# Binder edits at the tryptophan face of a coelacanth pyrin domain protein

A tryptophan on a helix is the most distinctive residue of this site on pyrin domain-containing protein 1-like from Latimeria chalumnae. All structures here, and all effects on binding, come from prediction rather than from laboratory tests.

Target: MDKPIKHILYNILSELTGSEPKTFKWMLQDLKVKDGYRNILKGELEEADKCDLTDLLISYYPGGYAAEVMKNVLDVINKKDLAAKLNEEVQRGVNTSSTAT

Starting binder: SPAAAAKKIRQVKLTDALMKMAELIEEEGAEGADVEEVEPLVEEFIKYLSPKGRAAMEKALAKEKAKGKINLDKIMDAMVKVFLKFLQQ

Predicted starting complex, target first:
């Protein structure tokens, strides 16, 4: 089926507390992204809940890039343990296509 | 390295100031805070910046003060831009 990445991103966002979700959104507005991509518009971020934010990340940064963007923001706001958890979960999701099913 | 450790300490301090500003916006709204609430947060943030970053923040704050009211969204936007440039140095 689909969207193990969407579930992973949502769960990581759900671990942000206090002012961390708002600071995360502020970083997304100006974070440097790869050529060919744009920053998410401020108006879309202001009222986004965790589900909306997950959808925006995947929409703006398709493929594996949404997870890389999330990891970069988590790192700059000093949530390195959560950035590592995200990376670990993404690698686990990629590896679920095992030959031993 | 000592230089990398010093940068990490400054990054933590800058991030803390960003989170305090985000909290102020949440509690009071974009235009709900006066100069006495805003200036100490901006000055705490400025302590950890290069001269160029400090000048940019002072200019942004002065621009808002000249309007007669401070838009915290504008201050936060400036803080984030300066912070992201700090990370690139």
């Amino acid at each position: 089926m689909d969207k193990p990445i969407k579930h992973i991103l949502y769960n990581i966002l759900s671990e942000l507390t206090g002012s961390e979700p708002k600071t995360f959104k502020w970083m997304l507005q100006d974070l440097k992204v790869k050529d060919g991509y744009r920053n998410i518009l401020k108006g879309e971020l202001e009222e986004a809940d965790k589900c909306d934010l997950t959808d925006l990340l995947i929409s703006y940064y398709p493929g594996g890039y949404a997870a890389e963007v999330m990891k970069n923001v988590l790192d700059v706001i000093n949530k390195k343990d959560l950035a590592a958890k995200l990376n670990e979960e993404v690698q686990r999701g990629v590896n679920t296509s095992s030959t031993a099913t | 390295s000592p230089a990398a450790a010093a940068k990490k300490i400054r990054q933590v301090k800058l991030t803390d100031a960003l989170m305090k500003m985000a909290e102020l916006i949440e509690e009071e709204g974009a235009e709900g805070a006066d100069v006495e609430e805003v200036e100490p947060l901006v000055e705490e943030f400025i302590k950890y910046l290069s001269p160029k970053g400090r000048a940019a923040m002072e200019k942004a704050l002065a621009k808002e003060k000249a309007k007669g009211k401070i838009n915290l969204d504008k201050i936060m936007d400036a803080m984030v831009k300066v912070f992201l440039k700090f990370l690139q140095q």

The target's Trp26 shares its helix with Ser19, Thr23, Met27 and Asp30, while Val76, Ile77 and Asn78 lie nearby. The 89-residue binder meets this surface with helices 1 and 4. Each trial edits the template, meaning the best design so far, and is compared with it.

## Helix 1 and the target's Ser19 and Asn78

Trial 1 is T15V+M19L. Binder Thr15 touches target Ile77 and hydrogen-bonds to Asn78, while binder Met19 rests on target Ser19, Glu20 and Thr23. Given these edits, the variant is expected to far surpass the starting design in binding, and it becomes the template. Val15 keeps only Ile77, and Leu19 keeps Glu20, Thr23 and a backbone hydrogen bond to Ser19. Compact nonpolar side chains may suit this patch, though neither edit is isolated.

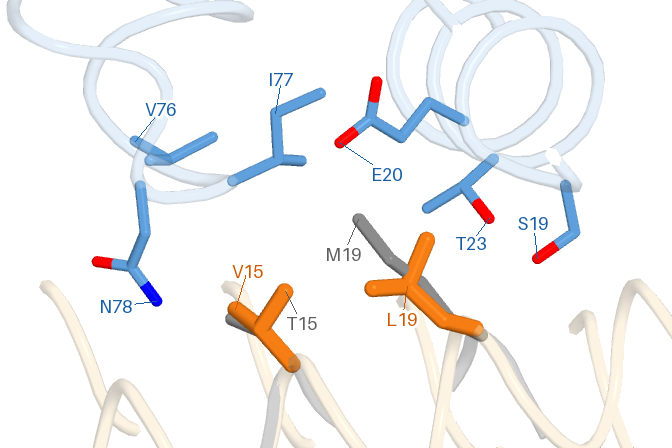
M19L and T15V near target Ser19, Glu20, Thr23 and Val76 to Asn78, with old side chains gray, new ones orange and target residues blue. The close-ups each come from a single predicted structure, whose polar contacts are dashed; the text follows the consensus of the predictions, so the two can differ.

Trial 2 is L19A+I25F+D77K. Binder Leu19 covers target Glu20 and Thr23, binder Ile25 meets target Lys22, and binder Asp77 lies near the like-charged target Asp30. With these edits in place, the binder appears in the prediction to underperform the template. Phe25 reaches Trp26 and Lys77 forms a salt bridge with Asp30, but Ala19 only grazes the target. Lost packing may outweigh the new charge pair.

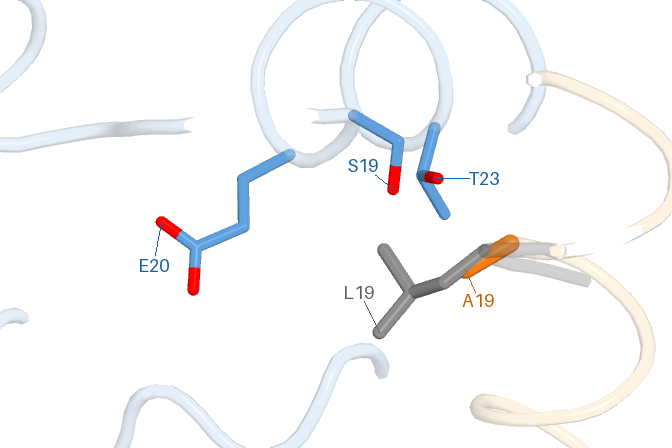
L19A beside target Ser19, Glu20 and Thr23.

Trial 3 is V12Y+E26W+K81S. Binder Val12 brushes target Asn78, binder Glu26 touches target Lys22, and binder Lys81 forms a salt bridge with target Asp30. The result is predicted to be a far looser binder than the template. Tyr12 meets Asn78 and the new tryptophan meets Gly18 and Ser19, but Ser81 gives up the salt bridge. Binder Gln11 and Leu19 also lose their hydrogen bonds, suggesting that the added bulk unseats helix 1.

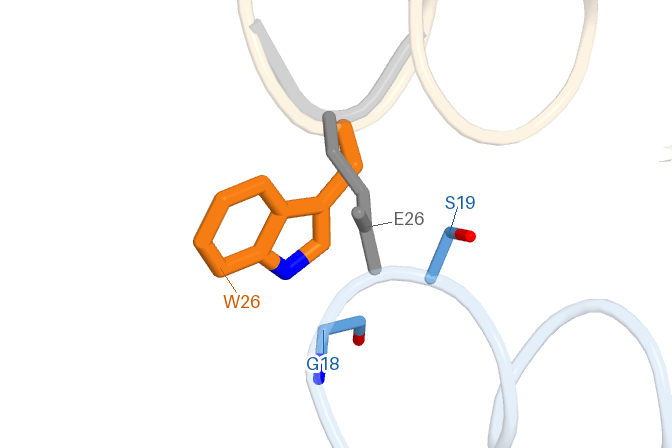
E26W beside target Gly18 and Ser19, with the old binder laid onto the new pose.

## Helix 4 and the target's Trp26 and Met27

Trial 4 is D77W+F83I+L87E. Binder Asp77 sits near target Asp30, binder Phe83 spans target Met27 and Val76, and binder Leu87 also touches Val76. When these edits are applied, predicted binding weakens. Trp77 spreads over target Trp26, Gln29 and Asp30, but Ile83 keeps only Met27 and Glu87 makes no stable contact. Although other binder residues reach Val76, they may not replace the original nonpolar cover.

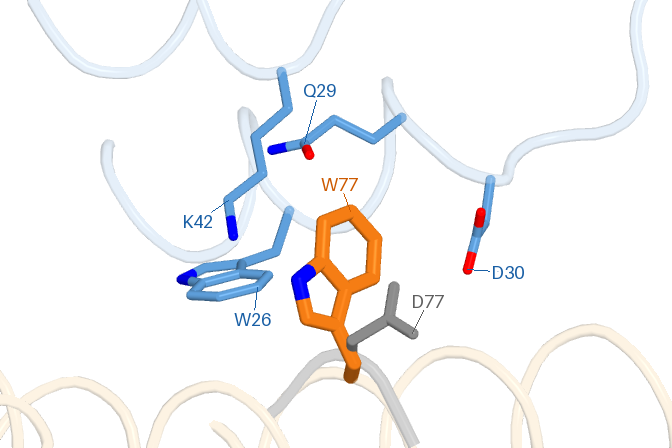
D77W among target Trp26, Gln29, Asp30 and Lys42.

Trial 5 is V12N+L84H. Binder Val12 skims target Asn78, and binder Leu84 lies against target Met27, Asp30 and Leu31. This pair is predicted to hurt binding badly. Asn12 hydrogen-bonds to Asn78 while binder Gln11 stops doing so, and His84 adds hydrogen bonds to the backbone of Met27 and Gln29. These may not repay the cost of taking polar groups out of water.

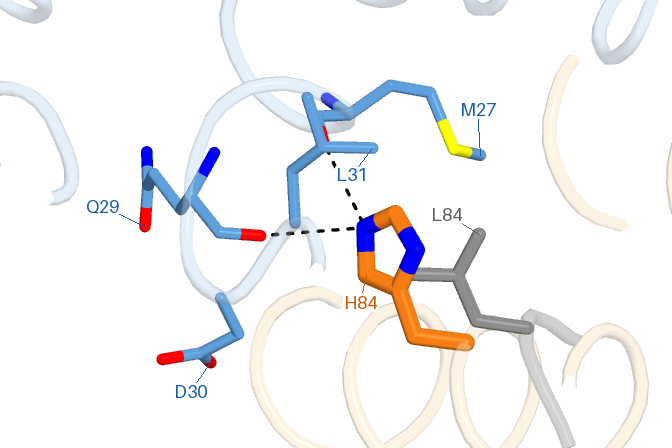
L84H among target Met27, Gln29, Asp30 and Leu31.

Trial 6 is D73Y+M76Q+L87A. Binder Asp73 and Met76 touch target Trp26, Asp73 also pairs with target Lys42, and binder Leu87 meets target Val76. The combination seems, by computation, highly unfavorable to binding. No reliable pose emerges, so contacts cannot explain the result.

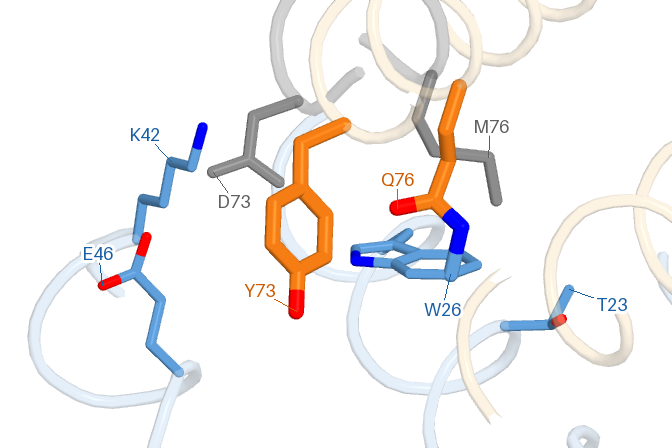
D73Y and M76Q near target Thr23, Trp26, Lys42 and Glu46.

## The polar rim and the adjoining nonpolar core

Trial 7 is E23K+E26N+D73N. Binder Glu23 grazes target Ser19, binder Glu26 touches target Lys22, and binder Asp73 contacts target Trp26 and Lys42. Given these edits, the variant is expected to fall far short of the template in binding. Its placement is uncertain. Removing so much negative charge near target lysines could matter, but no single edit can be blamed.

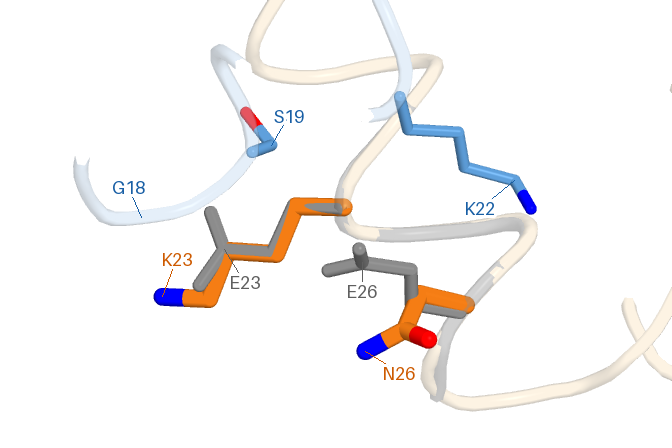
E26N and E23K near target Gly18, Ser19 and Lys22, with the variant laid onto the earlier design's pose.

Trial 8 is E23N+M76L. Binder Glu23 is at the edge of target Ser19, and binder Met76 leans on target Trp26. With both edits in place, the modelled binder appears to underperform the template by a wide margin. The new residues keep the same partners, which leaves the drop largely unexplained, although binder Gln11 loses its bond to target Asn78.

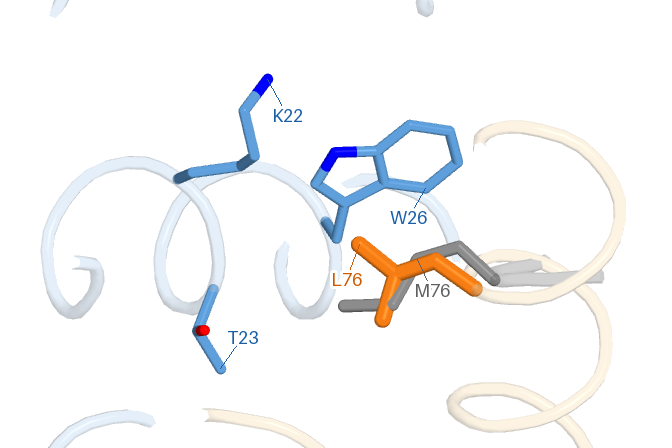
M76L near target Lys22, Thr23 and Trp26.

Trial 9 is L18I, where binder Leu18 has only glancing contact with target Thr23 and Met27. The variant is computed to bind about as tightly as the template, which is retained. Ile18 settles against Met27, apparently an even trade between similar side chains.

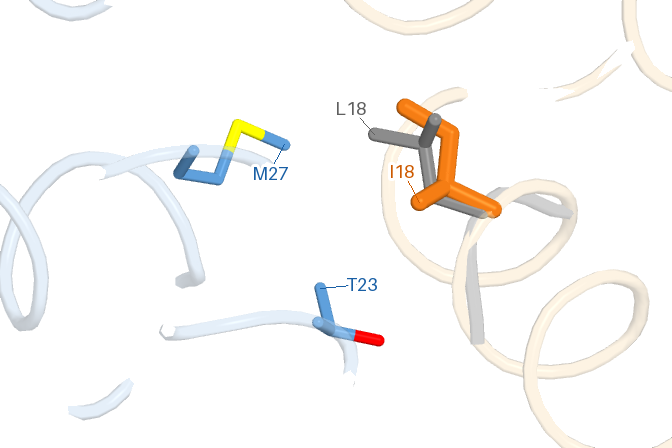
L18I beside target Thr23 and Met27.

Trial 10 is E23Q+F83V. Binder Glu23 brushes target Ser19, and binder Phe83 covers target Met27 and Val76. When these edits are applied, predicted binding weakens. Gln23 remains peripheral, Val83 scarcely reaches either partner, and binder Gln11 trades target Asn78 for the Asp75 backbone. Valine is probably too short to replace the aromatic ring.

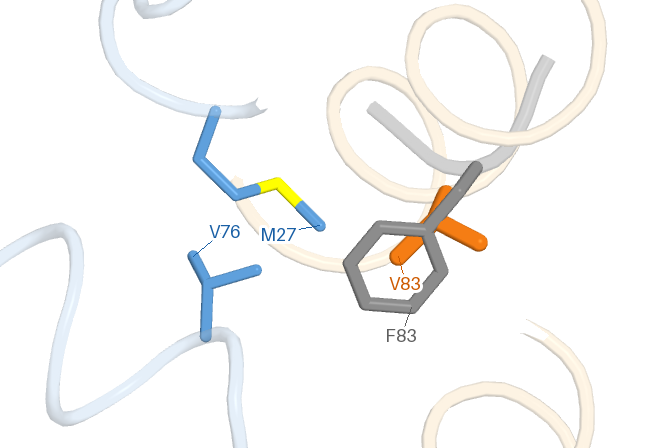
F83V beside target Met27 and Val76.

Trial 11 is V80M, at a binder valine seated on target Trp26 and Met27. This edit alone is predicted to hurt binding severely. Met80 keeps both partners, but binder Leu84 loses target Leu31 and binder Gln11 loses target Asn78. The longer side chain probably disturbs a close fit.

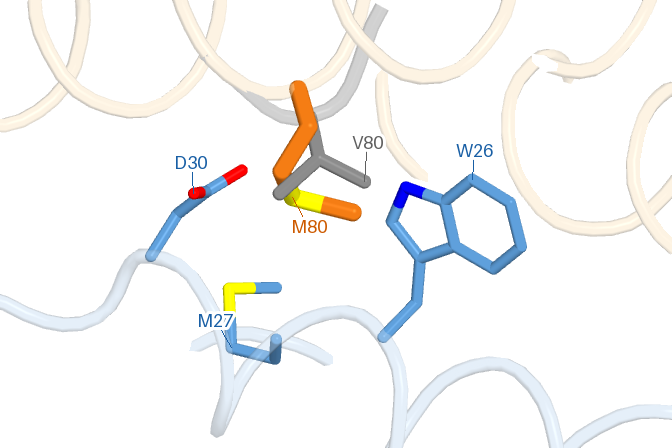
V80M beside target Trp26, Met27 and Asp30.

## The surface around the target's Glu20 and Thr23

Trial 12 is L18F+L19R+D77F. Binder Leu18 skims target Thr23 and Met27, binder Leu19 rests on target Glu20 and Thr23, and binder Asp77 neighbors target Asp30. Together the edits seem strongly unfavorable to predicted binding. The variant finds no dependable pose, so crowding by the larger side chains is only a guess.

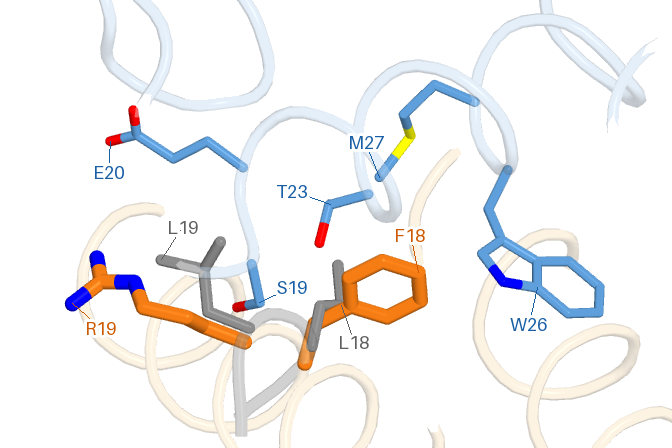
L19R and L18F near target Ser19, Glu20, Thr23, Trp26 and Met27, with the variant laid onto the earlier design's pose.

Trial 13 is V12L+L19F+D77G. Binder Val12 grazes target Asn78, binder Leu19 covers target Glu20 and Thr23, and binder Asp77 faces target Asp30. Given these edits, the variant is expected to roughly equal the template in binding, and it is not carried forward. Leu12 meets Asn78, Phe19 extends to Ile77, and Gly77 hardly reaches Trp26. Position 19 seems to have room for a ring, though gains there could be offset by glycine's poor fit to a helix.

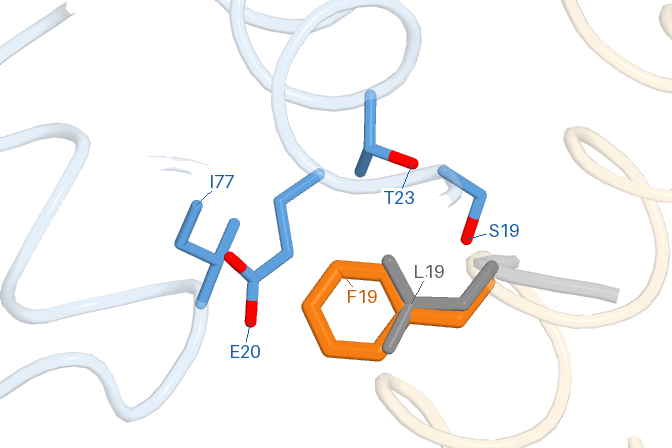
L19F among target Ser19, Glu20, Thr23 and Ile77.

Trial 14 is L19E. Besides its side-chain contacts with target Glu20 and Thr23, binder Leu19 makes a backbone hydrogen bond to target Ser19. With glutamate in place, the binder appears in the model to underperform the template greatly. Glu19 sits near Glu20, the hydrogen bond disappears, and the pose shifts, taking binder Val80 off target Trp26. Charge repulsion is a likely cause.

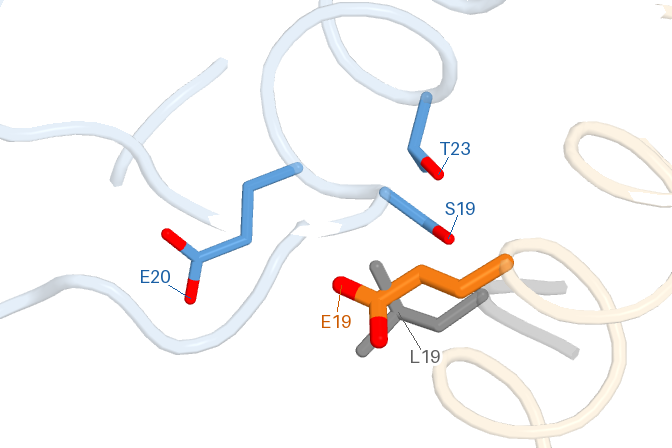
L19E beside target Ser19, Glu20 and Thr23.

Trial 15 is L18I+E28L. Binder Leu18 brushes target Thr23 and Met27, while binder Glu28 has no lasting target contact. The variant is predicted to bind about as tightly as the template, which stays. Ile18 again meets Met27, and Leu28 remains off the interface, which probably explains its lack of effect.

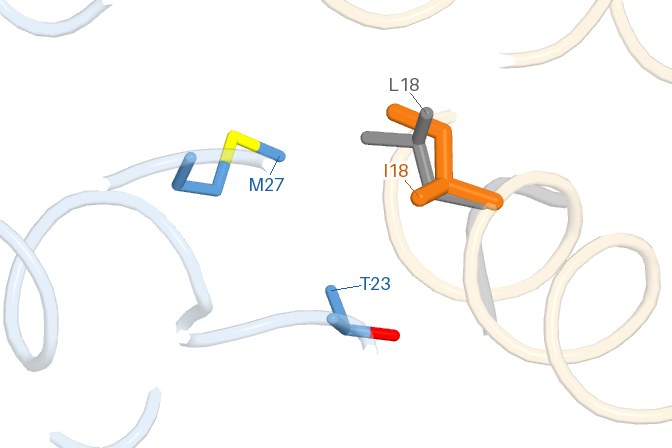
L18I next to target Thr23 and Met27.

## The flanks at the target's Val76 and Lys22

Trial 16 is L87V, where binder Leu87 touches target Val76. When this edit is applied, predicted binding strengthens, and the variant becomes the template. Val87 has the same partner, so the contacts do not explain the gain, though a shorter nonpolar side chain may fit more comfortably.

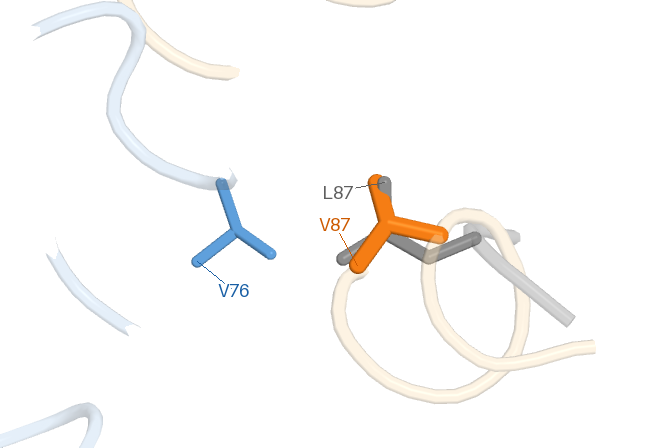
L87V beside target Val76.

Trial 17 is E26M+M57V+D73N. Binder Glu26 touches target Lys22, binder Met57 on helix 3 makes no regular target contact, and binder Asp73 contacts target Trp26 and Lys42. This set is predicted to help binding, and it is carried forward. Met26 spreads across Gly18, Ser19 and Lys22, Val57 stays off the interface, and Asn73 keeps Trp26 without the salt bridge. Broader packing by Met26 may contribute, but it is not isolated. D73N also appears in trial 7, so its worth remains uncertain.

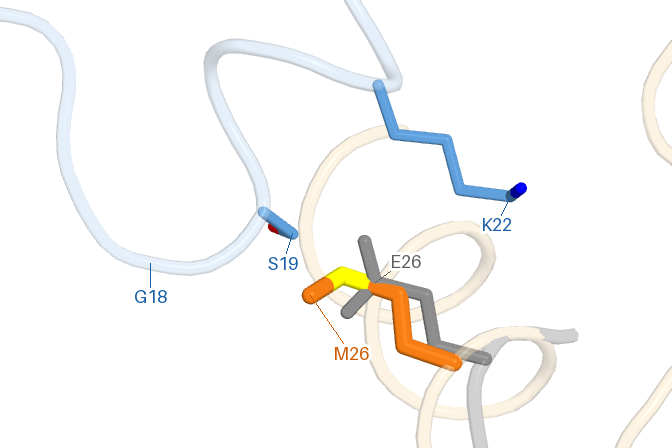
E26M beside target Gly18, Ser19 and Lys22.

## The whole interface

The best design overall carries T15V+M19L+E26M+M57V+D73N+L87V. It is predicted to bind far better than the starting design, with a confidently modelled interface.

Final binder: SPAAAAKKIRQVKLVDALLKMAELIMEEGAEGADVEEVEPLVEEFIKYLSPKGRAAVEKALAKEKAKGKINLNKIMDAMVKVFLKFVQQ

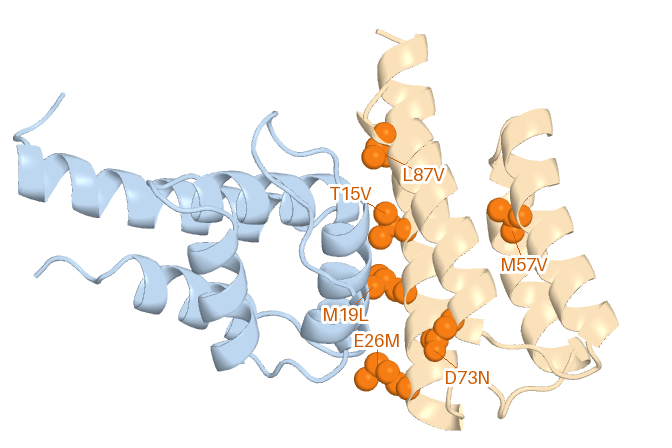
The final complex, with the target pale blue, the binder pale orange and side chains that differ from the start as orange spheres.

On binder helix 4, the predictions favor closely fitted nonpolar side chains: Met76 on target Trp26, a compact Val80 on Trp26 and Met27, an aromatic Phe83 across Met27 and Val76, Leu84 against Met27 and Leu31, and a short Val87 on Val76. Evidence is firmest for positions 80 and 87, which are edited alone. At the rim, binder Lys81 pairs with target Asp30.

On binder helix 1, they favor Val15 against target Ile77, a sizable nonpolar residue at 19 over Thr23, and possibly Met26 along Gly18, Ser19 and Lys22. Binder Gln11 is best left free to hydrogen-bond to target Asn78 and the Val76 backbone, since loss of its Asn78 bond repeatedly accompanies weaker predicted binding.

The predictions argue against an acidic side chain at binder position 19 and a longer one at 80. Less directly, they disfavor shrinking Phe83 or putting polar groups at 84 and 87. New hydrogen bonds and salt bridges do not appear to make up for disturbing the nonpolar fit.